# Editing a minibinder against a Microbacterium winged helix protein

The target is a winged helix DNA-binding domain-containing protein from Microbacterium.

Target sequence: MNGTTWLSGANADSPRVSPVHRVRLAPAAARLWRVVAPDGRVIGHLQALGDGPSVRWVAKRFHVASRAFRELGEFWSADDAVQSLLFAR

Starting binder: MSEAEKILKALEAALKNLGKNKDYGVLVPIGEDIELEIFDDGDGTIIILEFDANGNPPKMYDAKSKEEAVELLSKKYGFDKEVLKKVLLSR

The predicted pose of the binder on its target:
């Protein structure tokens, strides 16, 4: 055992996010996490695209009025993706 | 407190934040493999996103009123209507 994830990695490692944002990441699926505020509400989602050092992070938010997810952007770090959710309107 | 009472209290606590920000959902776990994100549109419409653990796009349901949401959640997931009424209709 390599001491990391299994080769078939059903769940990717949780992305690294600065504690300064005061959120937690809750798995929603193998490549999808919820960004959860301190009061337990979901402020958005992060989706991993690709693996390894070239992974991209897509920040998404569900817009109730349009009944659709809106992508806020793709980022090279999960931290930037979280920041986009915290400051988006 | 029994396990069932703990689950019902957690459900009530999660739903208390419903609608406090229209763009933020409340997370409600159902069993082991289903999680809901529930939104209040502010006009009485309740949107429910049902996530499975497989990464599929969530299924979406809407109810035209909180009363319809009580019926839908009770019918689909077995929640106690009286608990749902207290949380959804007393707000």
């Amino acid at each position: 055992m390599n001491g990391t994830t299994w080769l078939s990695g059903a769940n990717a490692d949780s992305p690294r996010v600065s504690p300064v944002h005061r959120v937690r990441l809750a798995p929603a699926a193998a490549r999808l996490w919820r960004v959860v505020a301190p009061d337990g509400r979901v402020i958005g989602h992060l989706q991993a695209l690709g693996d390894g050092p070239s992974v991209r992070w897509v920040a998404k938010r569900f817009h109730v009025a349009s009944r659709a997810f809106r992508e806020l952007g793709e980022f090279w770090s999960a931290d930037d993706a979280v920041q986009s959710l915290l400051f988006a309107r | 407190m029994s396990e069932a009472e703990k689950i019902l209290k957690a459900l009530e606590a999660a739903l208390k934040n419903l609608g406090k920000n229209k763009d933020y959902g409340v997370l409600v776990p159902i069993g082991e493999d289903i999680e809901l994100e529930i939104f209040d549109d502010g006009d009485g419409t309740i949107i429910i996103l049902e996530f499975d653990a497989n990464g599929n796009p969530p299924k979406m349901y809407d109810a035209k009123s909180k009363e319809e949401a009580v019926e839908l959640l009770s019918k689909k997931y077995g929640f106690d209507k009286e608990v749902l009424k207290k949380v959804l209709l007393s707000r």

Every structure and outcome here is a model's prediction, plausible but unverified by measurement.

## 1. Positions 39 and 41

The first candidate puts arginine in place of Phe39, a strand residue against the target's Phe62 and Val64, and glutamate in place of Asp41, a loop residue touching that valine. Is it worth synthesizing for tighter binding?

No, predicted binding is far worse. The model finds no convincing bound arrangement. Charge probably suits this greasy patch poorly, though the edits cannot be separated.

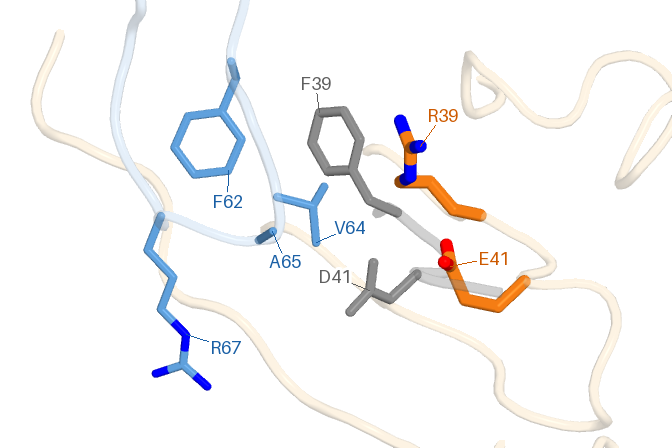
Arg39 and Glu41 near the target's Phe62, Val64 and Arg67, with old side chains gray, new ones orange and target residues blue. Each close-up shows one of several predicted models, with close polar atoms joined by dashes; some don't hold up in repeat predictions, and the text doesn't count them.

## 2. Position 47

Tryptophan goes in place of Ile47, a strand residue resting on the target's Phe62 and Arg67. Does binding survive intact?

No, it is predicted to weaken sharply. The binder has no reliable placement, perhaps because the bulky rings do not fit.

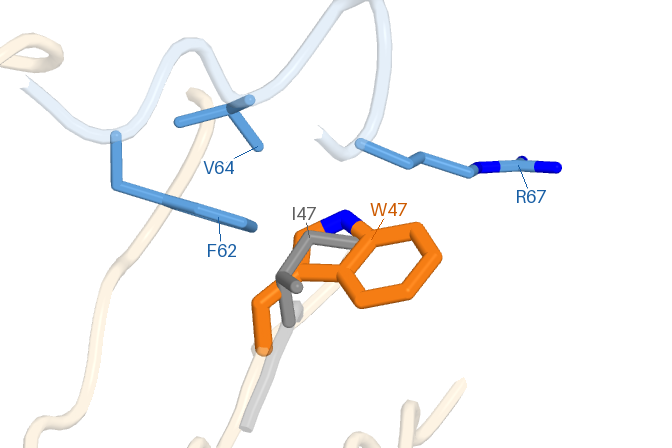
Trp47 by the target's Phe62, Val64 and Arg67.

## 3. Positions 25 and 37

Proline goes in place of Gly25, whose loop backbone hydrogen-bonds to the target's Val42, and glutamine in place of Glu37. That strand glutamate touches the target's Val42, salt-bridges Arg34 and hydrogen-bonds to His45. What is the net effect?

A large predicted loss, with no credible complex. Proline lacks a backbone NH and glutamine lacks charge, so either might be responsible.

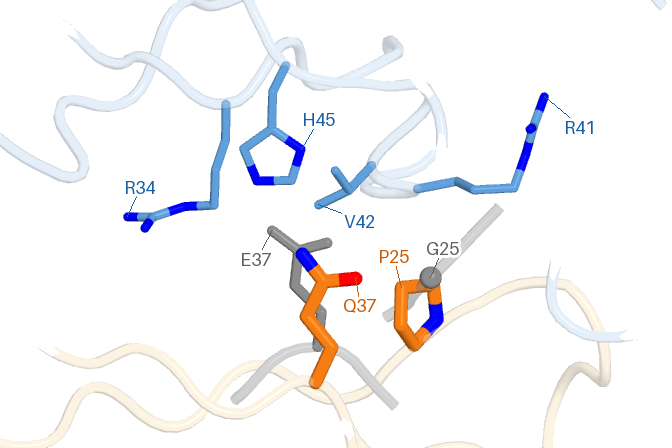
Pro25 and Gln37 near the target's Arg34, Val42 and His45.

## 4. Position 37

Now glutamine in place of Glu37 comes alone, at the same contact with the target's Arg34, Val42 and His45. Weaker or stronger?

Much weaker in the model, which again cannot dock the binder confidently. This edit suffices without proline. Losing the salt bridge may contribute, but the cause is uncertain.

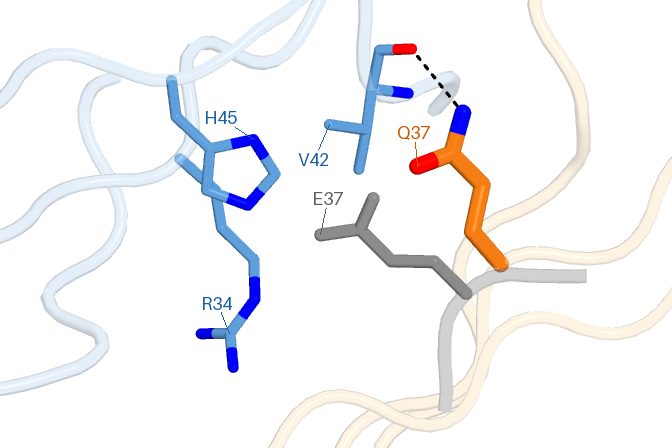
Gln37 by the target's Arg34, Val42 and His45.

## 5. Position 24

Glutamate goes in place of Tyr24, a loop residue lying against the target's Arg41 and Ile43. Is this one worth making?

Yes, predicted binding is far better, and it becomes the incumbent, the design that further edits build on. Glu24 keeps those contacts and forms salt bridges with the target's Arg41, Arg61 and Arg89, so charge matching likely explains the gain. The binder's Asp23 also gains a hydrogen bond to the backbone of the target's Val64.

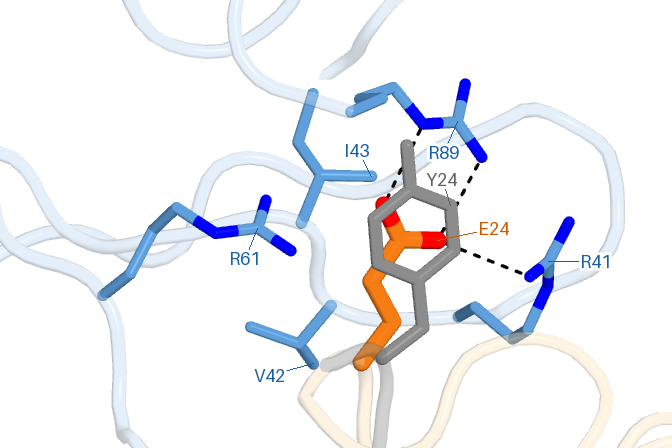
Glu24 among the target's Arg41, Ile43, Arg61 and Arg89.

## 6. Position 25

Serine goes in place of Gly25, the backbone partner of the target's Val42. Does binding come through intact?

Yes, it is predicted to be about the same, and the incumbent stays. The hydrogen bond persists, presumably because a small side chain leaves the backbone free to pair.

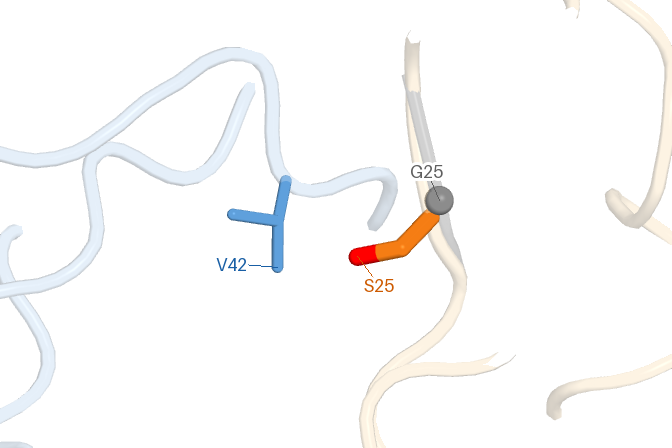
Ser25 beside the target's Val42.

## 7. Position 17

Glutamate goes in place of Asn17, a helix residue that touches the target's Asp39 and Arg41 and hydrogen-bonds to the Asp39 backbone. What is the net result?

A loss in predicted binding. Glu17 makes a backbone hydrogen bond with the target's Arg41 but gives up Asp39. Glutamate cannot donate a side-chain hydrogen bond as asparagine does, and the aspartate may repel it.

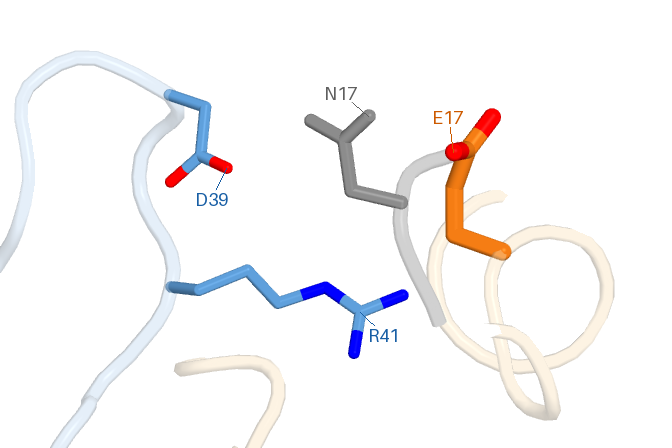
Glu17 near the target's Asp39 and Arg41.

## 8. Position 39

Isoleucine goes in place of Phe39, which spans the target's Phe62 and Val64. Weaker or stronger?

Weaker, the model predicts. Ile39 still meets the target's Phe62 but misses Val64, suggesting that this position needs reach as well as hydrophobicity.

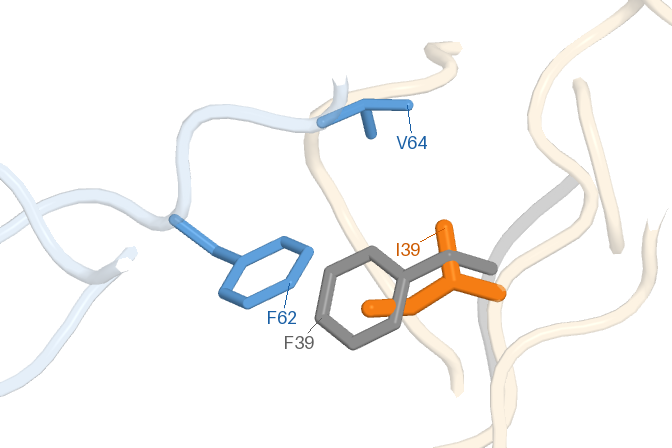
Ile39 by the target's Phe62 and Val64.

## 9. Positions 37 and 53

Valine goes in place of Glu37, partner of the target's Arg34, Val42 and His45, and proline in place of Ala53, a loop residue touching the target's Trp6. Does the pair merit synthesis for tighter binding?

Probably not, since predicted binding is about unchanged and the incumbent stands. Val37 keeps only the target's Val42, and Pro53 makes little contact. The binder's Phe51 and Pro58 now reach the target's Phe69, which may compensate. The salt bridge at 37 is apparently dispensable in this setting.

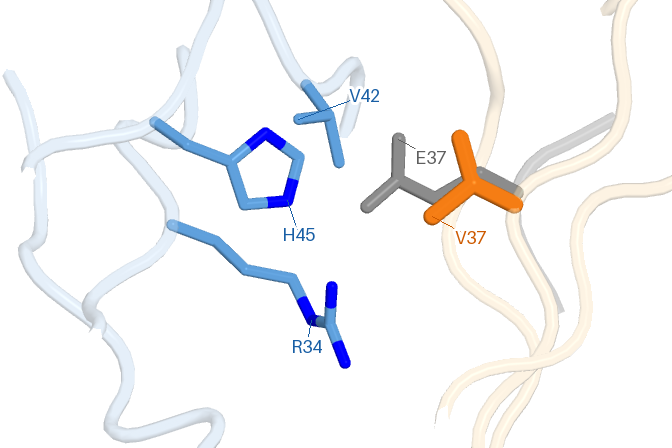
Val37 by the target's Arg34, Val42 and His45.

## 10. Positions 37 and 45

Tyrosine goes in place of Glu37, facing the target's Arg34, Val42 and His45, and aspartate in place of Thr45, a loop residue grazing the target's Arg67. Does binding hold up?

No, the prediction falls steeply. Tyr37 contacts the target's Val42 and His45 but loses Arg34, while Asp45 salt-bridges Arg67. The binder's Asn17, Lys20 and Glu24 also lose contacts. The ring may crowd the interface, though neither edit is isolated.

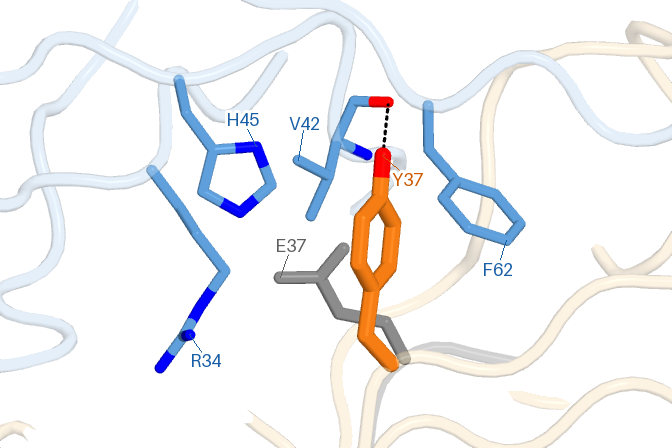
Tyr37 among the target's Arg34, Val42, His45 and Phe62.

## 11. Positions 24 and 26

Aspartate goes in place of Glu24, which pairs with the target's Arg41, Arg61 and Arg89, and proline in place of Val26, a strand residue skimming the target's Gly40 and Arg41. What is the overall effect?

A large computed loss. Asp24 keeps the target's Arg41 and Arg89 but not Arg61, and Pro26 remains peripheral. The binder's Asn17 also leaves the target's Asp39. Shorter reach or a distorted strand could be the cause.

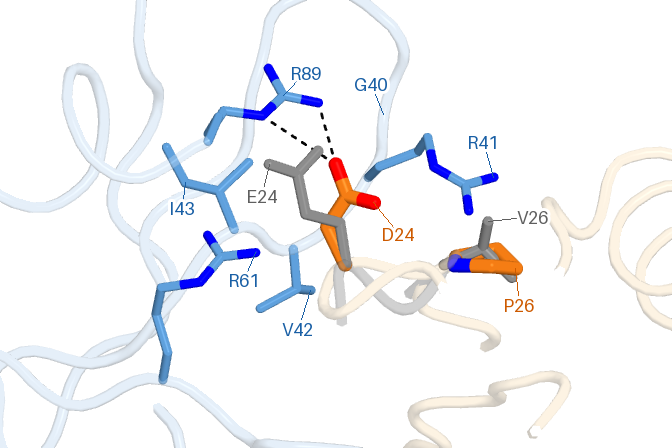
Asp24 and Pro26 near the target's Arg41, Arg61 and Arg89.

## 12. Position 23

Alanine goes in place of Asp23, a loop residue that touches the target's His63 and hydrogen-bonds to the Val64 backbone. Weaker or stronger?

Predicted binding is weaker. Ala23 hardly reaches the target, and the binder's Asn17 loses its contacts too, so the aspartate may anchor this whole stretch.

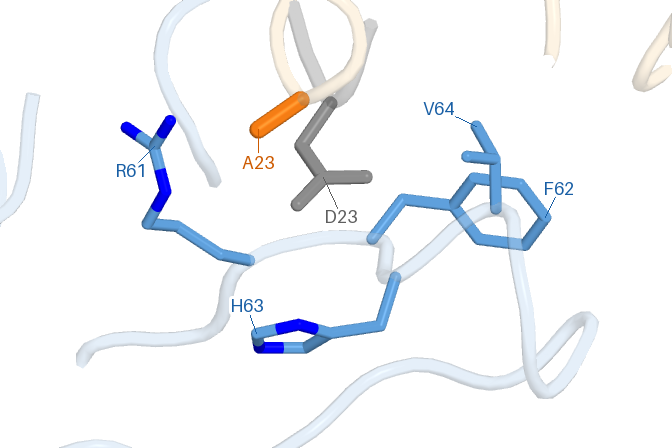
Ala23 near the target's Phe62, His63 and Val64.

## 13. Positions 27 and 35

Phenylalanine goes in place of Leu27, and serine in place of Glu35. Both old strand residues touch the target's Arg34, with the glutamate also salt-bridging it and touching Trp6. Is this worth synthesizing?

Likely yes. Predicted binding improves, making this the new incumbent. Phe27 spreads across the target's Ala26, Arg34, Val36 and Val42, while Ser35 hydrogen-bonds to Arg34. The binder's Phe51 gains the target's Leu32 and Phe69, and the backbone of its Ala53 pairs with the target's Ala30. Broader hydrophobic packing probably helps, but credit belongs to the pair.

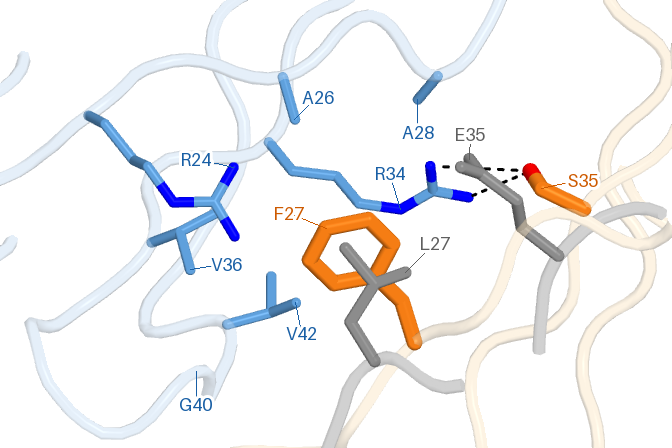
Phe27 and Ser35 near the target's Ala26, Arg34, Val36 and Val42.

## 14. Position 47

Aspartate goes in place of Ile47, which lies against the target's Phe62 and Arg67. Does binding survive intact?

No, modelled binding weakens. Asp47 salt-bridges the target's Arg67 but abandons Phe62. Together with the tryptophan result, this suggests a site for a medium-sized hydrophobic residue.

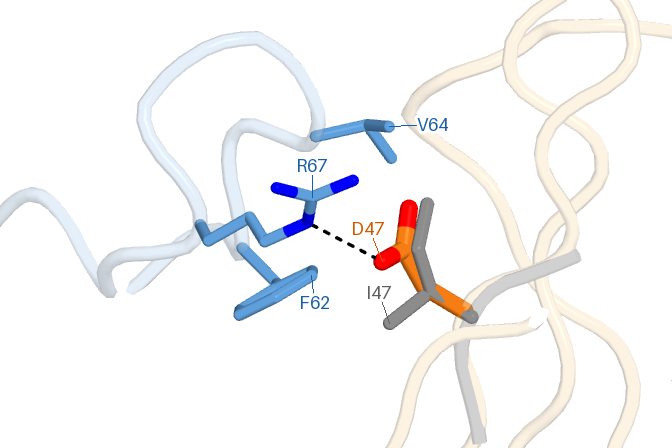
Asp47 by the target's Phe62, Val64 and Arg67.

## 15. Positions 17 and 37

Glutamate goes in place of Asn17, which touches the target's Asp39 and Arg41, and aspartate in place of Glu37, which touches its Arg34, Val42 and His45. What is the net effect?

A predicted loss. Asp37 preserves its partners, while Glu17 salt-bridges the target's Arg41 but loses Asp39. Having hurt on its own, Glu17 is the likelier cause.

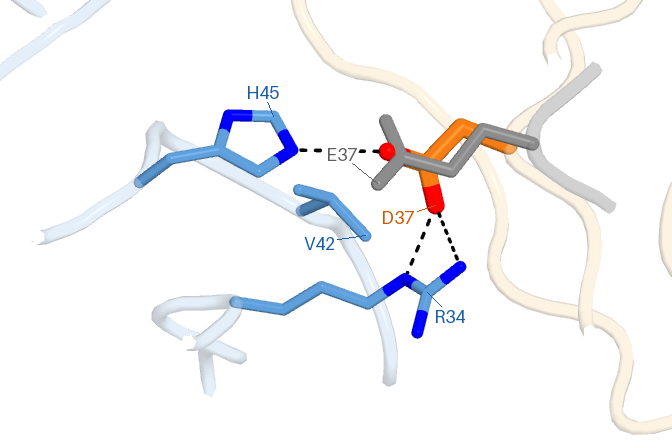
Asp37 by the target's Arg34, Val42 and His45.

## 16. Positions 25 and 35

Serine goes in place of Gly25, and glutamate in place of Ser35. The old residues hydrogen-bond to the target's Val42 and Arg34, respectively. Weaker or stronger?

Weaker, by prediction. Ser25 keeps its bond and Glu35 restores the salt bridge, but the binder's Phe51 leaves the target's Ala28, Leu32 and Phe69. Since Ser25 was tolerated earlier, the longer side chain at 35 probably disturbs that packing.

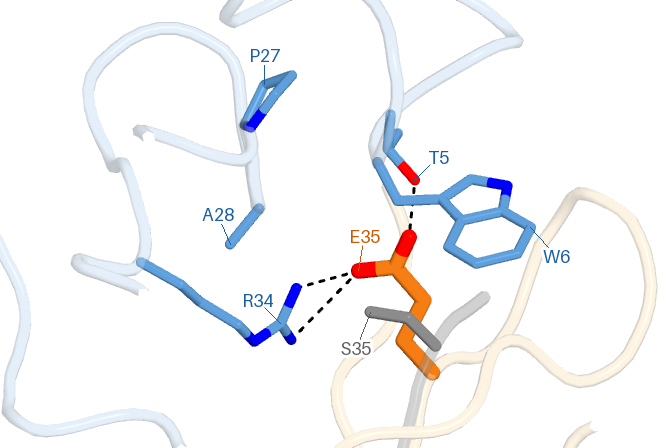
Glu35 near the target's Trp6, Ala28 and Arg34.

## 17. Positions 25 and 52

Serine again goes in place of Gly25, opposite the target's Val42, now with glutamate in place of Asp52, a strand residue brushing the target's Ala28 and Ala29. Is it worth making for a tighter grip?

Probably not, as computed binding is essentially unchanged and the incumbent remains. The contacts stay the same too, which further implicates Glu35 in the previous candidate.

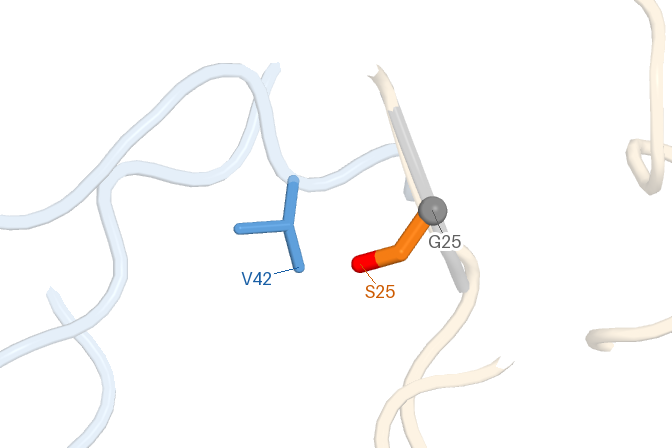
Ser25 next to the target's Val42.

## 18. Positions 24 and 27

Tyrosine goes in place of Glu24, which salt-bridges the target's Arg41 and Arg89, and valine in place of Phe27, which covers its Ala26, Arg34, Val36 and Val42. Does binding survive?

It is predicted to weaken greatly. Tyr24 still touches the target's Arg41 and Ile43 but forms no salt bridges, and Val27 reaches only Arg34. Both losses plausibly contribute.

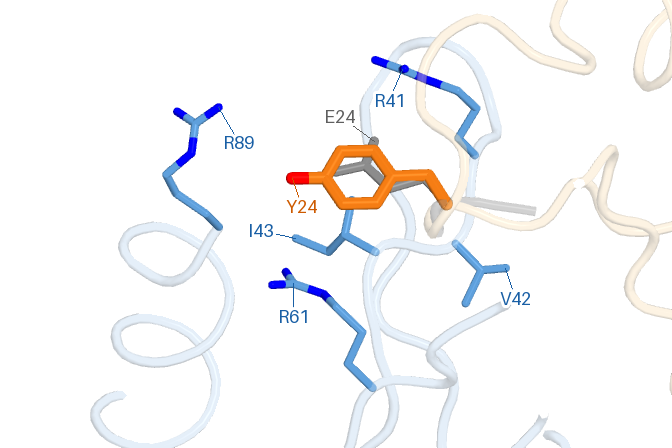
Tyr24 among the target's Arg41, Ile43, Arg61 and Arg89.

## What this target wants

The best design is candidate 13, carrying Glu24, Phe27 and Ser35. It is predicted to bind far better than the start, with a confidently modelled interface.

Final binder: MSEAEKILKALEAALKNLGKNKDEGVFVPIGEDISLEIFDDGDGTIIILEFDANGNPPKMYDAKSKEEAVELLSKKYGFDKEVLKKVLLSR

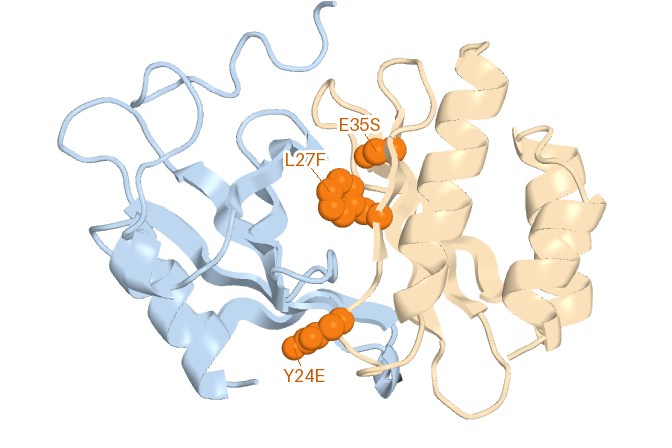
The final complex, with the target pale blue, the binder pale orange and side chains that differ from the start as orange spheres.

The predictions favor glutamate at binder position 24, facing the target's arginine cluster. Nearby, they favor Asn17 and Asp23 for hydrogen bonds to the target's backbone, and glycine or serine at 25 to pair with its Val42.

Along the binder's strands, they favor Phe27 with a small, polar Ser35 around the target's Arg34, and Phe39 and Ile47 over its Phe62. The binder's Leu49, Phe51 and Met60 extend that hydrophobic surface, though none was varied. Glutamate is a sound choice at 37, where valine held up in one pairing and glutamine alone was very costly.

The predictions argue against extra bulk at 47, a smaller side chain at 39, and acids at 17, 35 or 47. A new salt bridge appears to be a poor trade here when it costs existing packing or a backbone hydrogen bond.